Minibinder variants against an SCP2 domain-containing protein

The target is a bacterial SCP2 domain-containing protein.

Target sequence: MAKYLSQEWCDLYKEAINNSKAYEEAAKTWEGDFYFITEPGGPVKETAYMYIDLYHGKCRACEIVTDSNKYKPAFTIVAPYNIWKQIATKKLDATKALITKQSKLTGDMAKVMRYTKAANELTNCTMLVTTEWLD

Starting binder: SSLEGMSDEERAEFVYEIIQYVADNPGGDEELVDEVYEAATAVLESDEEQVERALRRLKQVFEELKSQ

A model of the two together, with the target as the first chain:
């Protein structure tokens, strides 16, 4: 069990992604790194940054970052904690969250929408981590 | 037919249904697939003045893709 938004959680998530053949196939042509950004609110006291480097069906890095200037990712996705938890527990589709503006993307939206199957496999991978939720 | 006067929520659901269809039905013409994703993005990014034109284009390219 790992606390959500901890480095331990990130390490387990990266392992889950890199062991997923379904993700590897769905994301075989994907190139682009992200900040997944959780806004302050509820159990989250300060903006939290999770850096995720996805490349050709593999996760090359997953890191909780304290200095948002450490990376300059191709994409950012911003959402409140409750939206991230709904996505990570498969209660809200990640692409639908972007389309309905429950989360906000910076970067190439058309590219992200083209890879909806890969996004689904990423959230399937979050379900493989035994998560201690913050609330 | 009912593209005019769509609320933001209705437009989002329309876009989502199209994106789901394309994901579930691979093998379409790559250029038309690209145009569908670009037109869908345009719908989501257009202001009130432009959104009806963007919706008509999205519908047109999606119907063309489906007719393949």
């Amino acid at each position: 069990m790992a606390k959500y938004l901890s480095q331990e959680w990130c390490d387990l998530y990266k392992e889950a992604i890199n062991n997923s053949k379904a993700y590897e196939e769905a994301a075989k042509t994907w190139e682009g790194d992200f900040y997944f950004i959780t806004e302050p609110g509820g159990p989250v006291k300060e903006t939290a940054y999770m850096y995720i480097d996805l490349y050709h069906g593999k996760c090359r890095a997953c890191e909780i970052v304290t200095d948002s200037n450490k990376y300059k990712p191709a994409f950012t996705i911003v959402a409140p904690y409750n939206i991230w938890k709904q996505i990570a527990t498969k209660k809200l589709d990640a692409t639908k969250a972007l389309i309905t503006k429950q989360s906000k993307l910076t970067g190439d939206m058309a590219k992200v929408m083209r890879y909806t199957k890969a996004a689904n496999e990423l959230t399937n991978c979050t379900m493989l981590v035994t998560t201690e939720w913050l609330d | 037919s009912s593209l005019e006067g769509m609320s933001d929520e209705e437009r989002a659901e329309f876009v989502y249904e199209i994106i789901q269809y394309v994901a579930d039905n691979p093998g379409g013409d790559e250029e038309l697939v690209d145009e569908v994703y670009e037109a869908a993005t345009a719908v989501l990014e257009s202001d009130e003045e432009q959104v009806e034109r963007a919706l008509r284009r999205l519908k047109q390219v999606f119907e063309e893709l489906k007719s393949q």

All structures and outcomes here are computed predictions, not experimental measurements.

For binding to the target, p.Ala12His + p.Val15Ala is predicted to be strongly detrimental. In the starting binder's first helix, Ala12 rests against target Ile99 and Thr100, and Val15 against Ile99. The mutant cannot be placed reliably on the target. Crowding at 12, lost hydrophobic surface at 15, or both may be responsible.

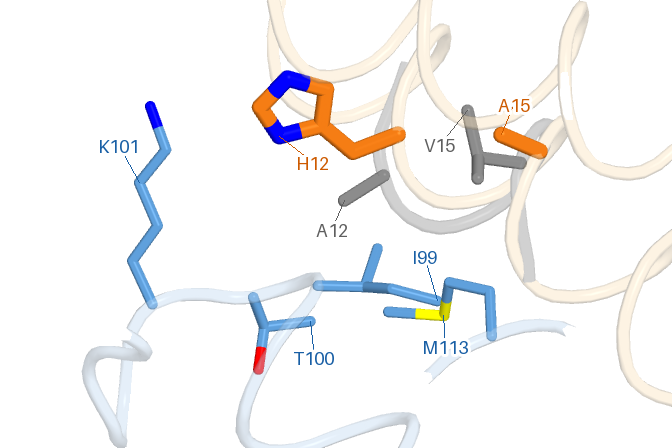
Binder p.Ala12His + p.Val15Ala near target Ile99, Thr100, Lys101 and Met113, with old side chains gray, new ones orange and target residues blue. Only one of the repeated predictions is pictured each time, with dashes for its possible hydrogen bonds; the description keeps to bonds found in a majority of the models.

Introduced into the starting binder, p.Ala12Ile is a predicted setback. Isoleucine touches target Ile99 and Thr100 as alanine does, but binder Val15 loses Ile99. The larger side chain may displace its neighbor in this setting.

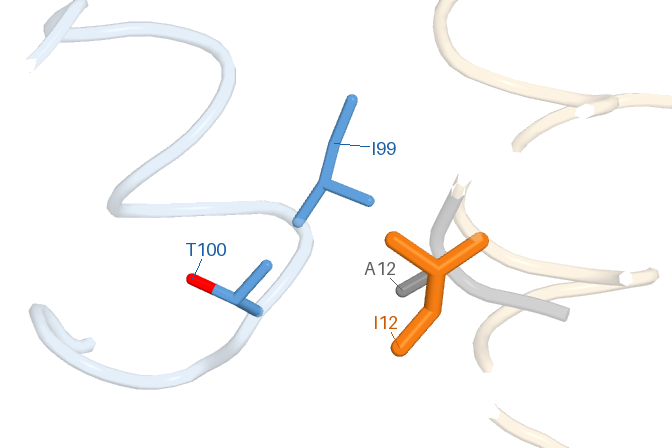
Binder p.Ala12Ile with target Ile99 and Thr100.

The pair p.Tyr16Met + p.Tyr37Leu is expected to lower affinity. In the first helix, Met16 keeps target Lys96 and Ile99 but trades Asp93 for Thr95. In the second, Leu37 keeps target Arg114 and trades Met113 for Ala110. Binder Ile19 and Val33 gain contacts while Ala12, Thr41 and Leu44 lose some, so neither change can be singled out.

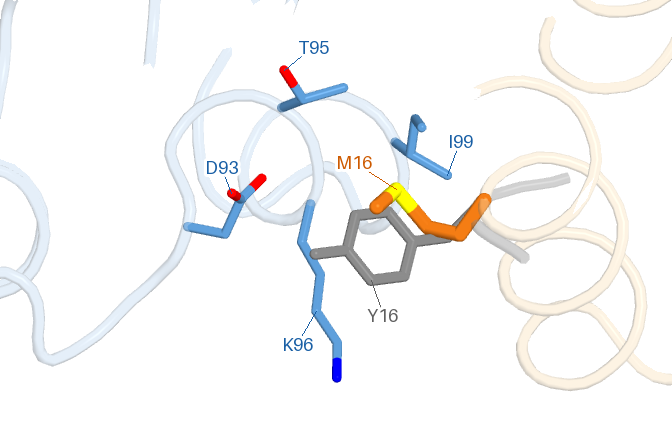
Binder p.Tyr16Met with target Asp93, Thr95, Lys96 and Ile99.

For p.Asp34Gln + p.Thr41Gln, we'd expect binding on par with the starting design, which remains the current lead. The salt bridge from binder position 34 to target Arg114 becomes a hydrogen bond, and binder Glu30 forms its own bridge to that arginine, possibly compensating. Gln41 keeps threonine's contact with target Met109 and its hydrogen bond to the Ala110 backbone, and adds packing against Ala110.

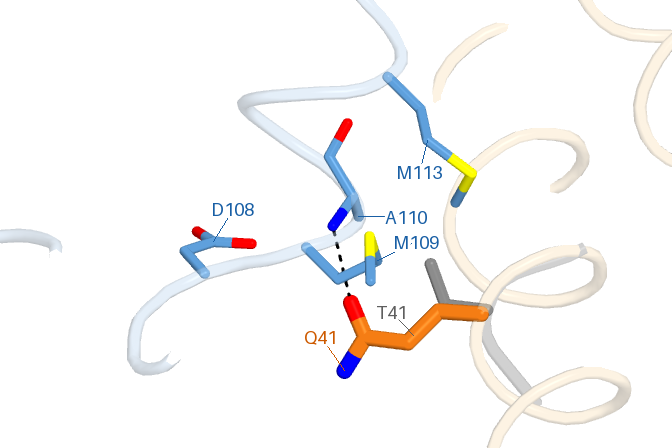
Binder p.Thr41Gln with target Asp108, Met109, Ala110 and Met113.

The double substitution p.Tyr37Leu + p.Glu45Lys enhances predicted affinity and becomes the current lead. Leu37 retains target Met113 and Arg114 and adds Ala110. Binder Ile19 now also reaches target Thr95, Ile99 and Thr116, suggesting that the smaller residue at 37 lets the helices settle differently. This comes despite the loss of binder Thr41's hydrogen bond and some packing by Ala12 and Leu44. Glu45 only grazes target Met109, and Lys45 has no lasting contact.

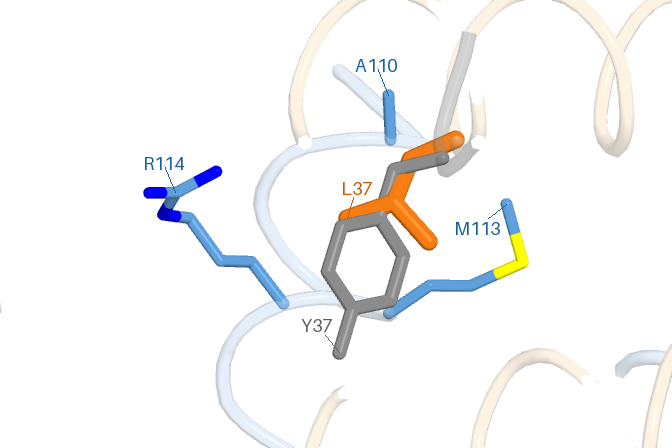
Binder p.Tyr37Leu with target Ala110, Met113 and Arg114.

In the new lead, p.Glu13Val + p.Leu37Pro is predicted to be highly detrimental to binding. Valine removes the salt bridge from binder Glu13 to target Lys96. Pro37 loses target Met113, and binder Ile19 and Val33 also lose packing. Proline lacks the backbone NH needed for helical hydrogen bonding, so it may distort the second helix, though the lost bridge could contribute too.

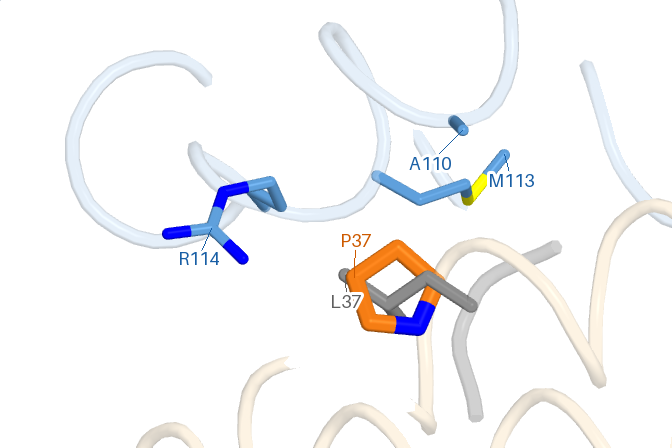
Binder p.Leu37Pro with target Ala110, Met113 and Arg114.

Introduced alone, the reversion p.Leu37Tyr is a setback for modelled binding. Tyrosine keeps target Met113 and Arg114 but gives up Ala110, and binder Ile19 loses target Thr95, Ile99 and Thr116. Because binder Lys45 is still present, this isolates a benefit of Leu37, which probably acts partly by letting Ile19 sit more fully against the target.

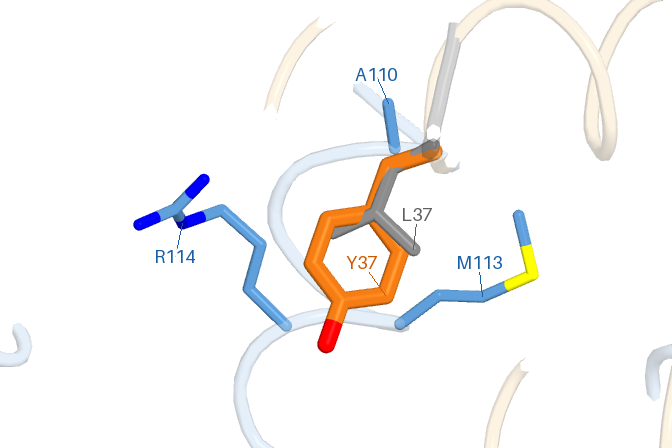
Binder p.Leu37Tyr with target Ala110, Met113 and Arg114.

Together, p.Val15Ile + p.Phe62Tyr are expected to raise affinity, and both pass into the current lead. Ile15 meets target Ile99 as valine does, and its extra carbon may improve the hydrophobic fit. Binder position 62, in the third helix, has no persistent target contact with either ring. The contacts do not reveal which change is responsible.

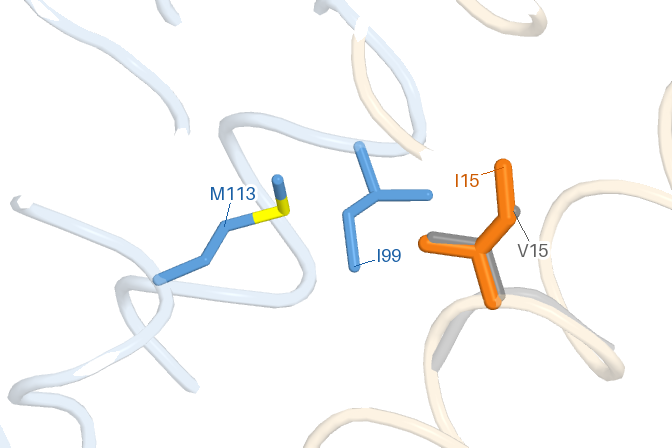
Binder p.Val15Ile with target Ile99 and Met113.

For p.Thr41Val, we'd expect stronger binding than the current lead's, and the change is kept. In that lead, binder Thr41 lies against target Met109 without its original hydrogen bond. Valine has nearly the same shape, with a methyl in place of the hydroxyl, and touches both Met109 and Ala110. Removing a polar group that has no target partner from a nonpolar patch plausibly explains the gain.

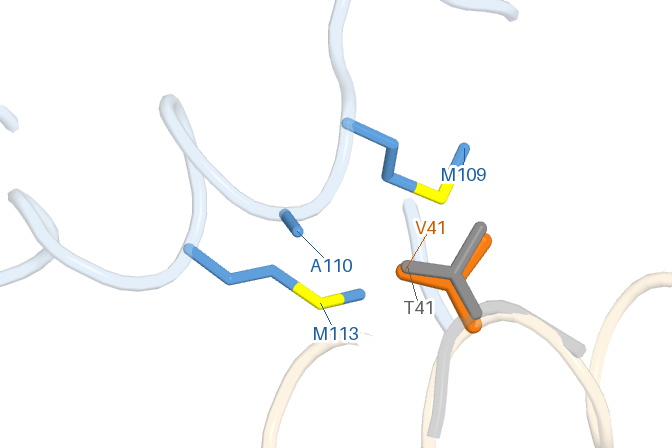
Binder p.Thr41Val with target Met109, Ala110 and Met113.

The p.Tyr16Met + p.Ile19Leu combination reduces predicted affinity. In the current lead, binder Tyr16 hydrogen-bonds to target Asp93 and lies against Asp93, Lys96 and Ile99. Methionine gives up Asp93 and picks up Thr95. Leu19 keeps target Met113 and Thr116 but loses Thr95 and Ile99. Either loss could matter.

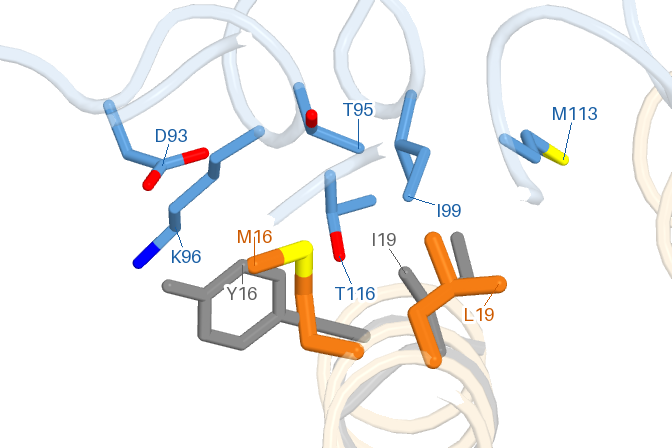
Binder p.Tyr16Met + p.Ile19Leu with target Asp93, Thr95, Lys96, Ile99, Met113 and Thr116.

For predicted binding, p.Ala12Ile + p.Asp34Lys is roughly neutral and is not carried forward. Binder Ala12 now only brushes target Ile99 and Thr100, whereas isoleucine sits firmly against them. Lys34 forfeits the salt bridge to target Arg114, and binder Ile19 loses Ile99. Binder Glu38 loses target Ala110 but also escapes the nearby negative charge of Asp108. Gains and losses may cancel.

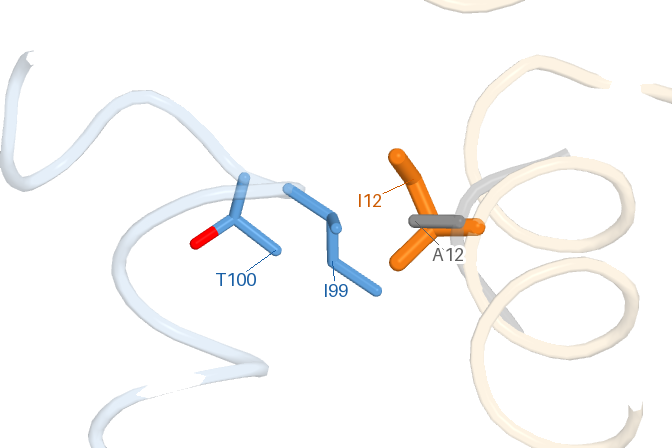
Binder p.Ala12Ile with target Ile99 and Thr100.

Introduced into the current lead, p.Ala12Ile + p.Ile19Leu is a large predicted setback. Ile12 again meets target Ile99 and Thr100, but Leu19 holds only Met113. Binder Tyr16 loses target Ile99, and binder Leu44 loses a backbone hydrogen bond with target Lys101. In every mutant with Ile12 so far, another first-helix residue loses Ile99, which suggests competition for space.

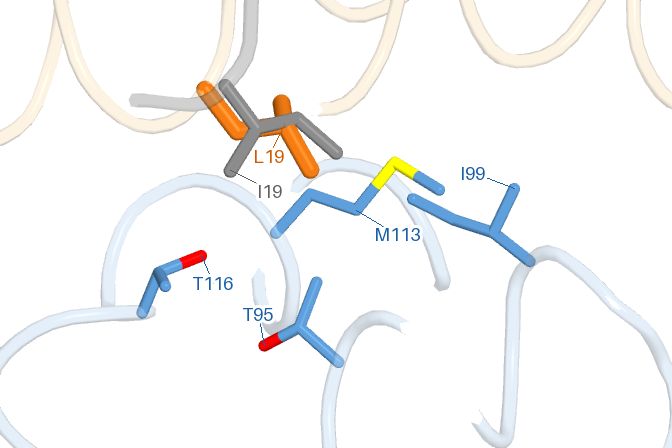
Binder p.Ile19Leu with target Thr95, Ile99, Met113 and Thr116.

In the binder, p.Asp8Arg + p.Ile19Leu is expected to lower affinity. Position 8, in the first helix, makes no stable target contact with either charge. Leu19 again lets go of target Thr95 and Ile99, making it the likelier cause.

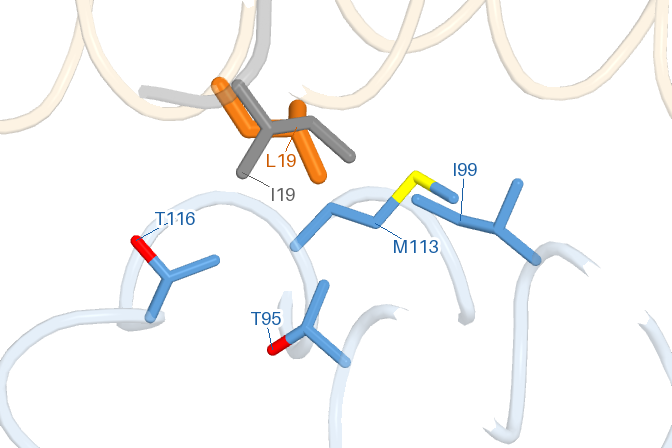
Binder p.Ile19Leu with target Thr95, Ile99, Met113 and Thr116.

For p.Tyr16Ser + p.Leu44Lys, we'd expect far weaker binding than the current lead's. No dependable bound arrangement emerges. Serine is probably too short to cover target Lys96 and Ile99 as binder Tyr16 does, and lysine puts a charge where binder Leu44, in the second helix, leans on Ile99. Their separate effects are unknown.

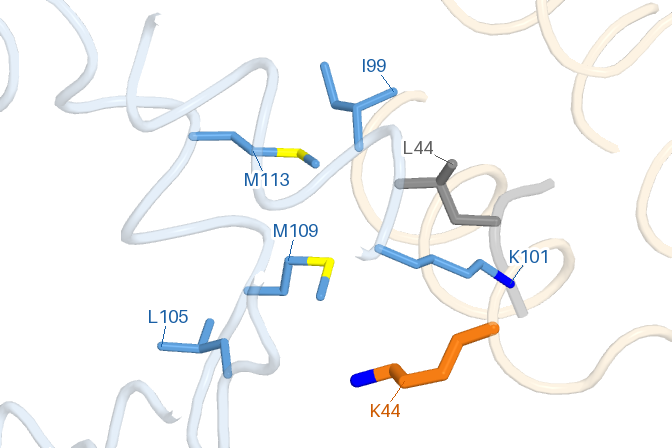
Binder p.Leu44Lys, with the mutant overlaid on the earlier design's pose, near target Ile99, Lys101, Leu105, Met109 and Met113.

The p.Tyr16Glu + p.Leu44Ile pair is about neutral with respect to predicted affinity, so the current lead stands. Glu16 loses target Asp93 but keeps Lys96 and Ile99, and its charge could suit the lysine. Ile44 preserves the Ile99 contact and the backbone hydrogen bond with target Lys101, and adds Met109 and Met113. That wider hydrophobic contact may offset a cost at 16.

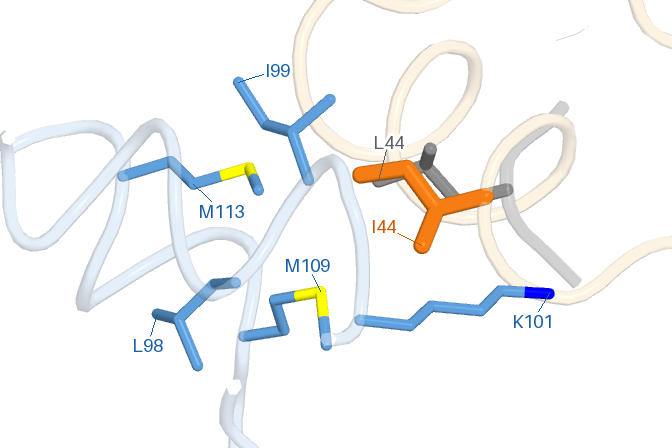
Binder p.Leu44Ile with target Leu98, Ile99, Lys101, Met109 and Met113.

On its own, p.Ile19Leu is detrimental to modelled binding. The binder side chain keeps target Met113 and Thr116 and loses Thr95 and Ile99, so this change is enough to incur a penalty. The two residues are isomers, which points to shape: isoleucine branches closer to the backbone and appears to fit this hollow better.

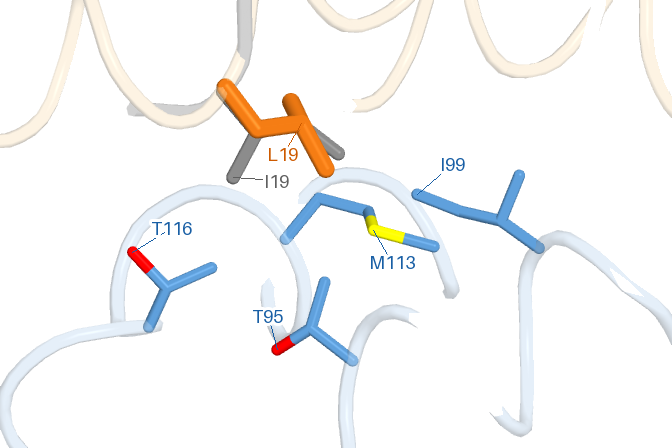
Binder p.Ile19Leu with target Thr95, Ile99, Met113 and Thr116.

Introduced together, p.Tyr16Phe + p.Glu38Asp are a major setback for predicted binding. Phe16 keeps the packing against target Asp93, Lys96 and Ile99 but has no hydroxyl to bond with Asp93. In the second helix, the shorter Asp38 is no longer close to target Asp108 but hardly reaches Ala110. The contacts do not fully explain so large a drop, since the Glu16 mutant also lacks the Asp93 bond and holds level.

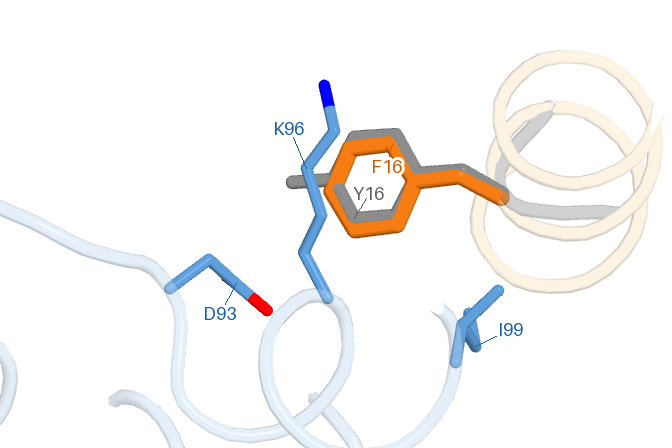
Binder p.Tyr16Phe with target Asp93, Lys96 and Ile99.

The best design overall carries p.Val15Ile + p.Tyr37Leu + p.Thr41Val + p.Glu45Lys + p.Phe62Tyr. Its interface is modelled with confidence, and it is predicted to bind far better than the starting binder.

Final binder: SSLEGMSDEERAEFIYEIIQYVADNPGGDEELVDEVLEAAVAVLKSDEEQVERALRRLKQVYEELKSQ

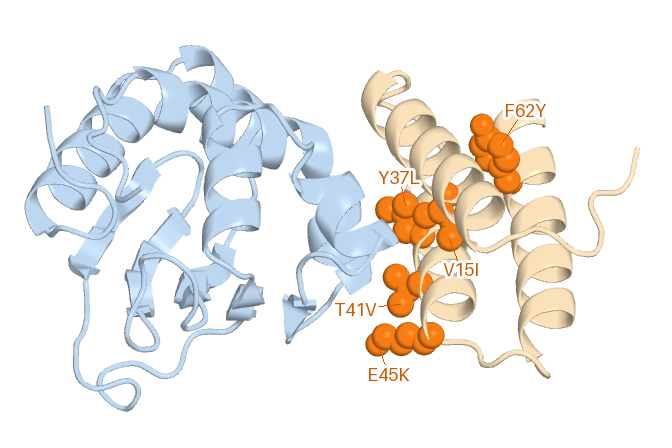
The final complex, with the target pale blue, the binder pale orange and side chains that differ from the start as orange spheres.

Against this target, the predictions favor well-fitted aliphatic side chains from the binder's first two helices, covering target Ile99, Met109, Ala110 and Met113. Single changes give the firmest support: isoleucine over leucine at binder position 19, leucine over tyrosine at 37 and valine over threonine at 41. Binder Ile15 and Leu44 complete the packing around target Ile99, and isoleucine at 44 is tolerated alongside Glu16.

Around that patch, the best design uses binder Tyr16 to cover target Lys96 and Ile99 and bond to Asp93, Val33 and Asp34 to engage target Arg114, and Glu38 to reach target Ala110. The polar interactions at 16 and 34 appear replaceable in some combinations, and the separate value of Lys45 and Tyr62 is unresolved. The predictions give no reason to enlarge binder Ala12. They also caution against proline at 37, lysine at 44, very small residues at 15 or 16, and Phe16 with Asp38, although each of these is seen only in a double mutant.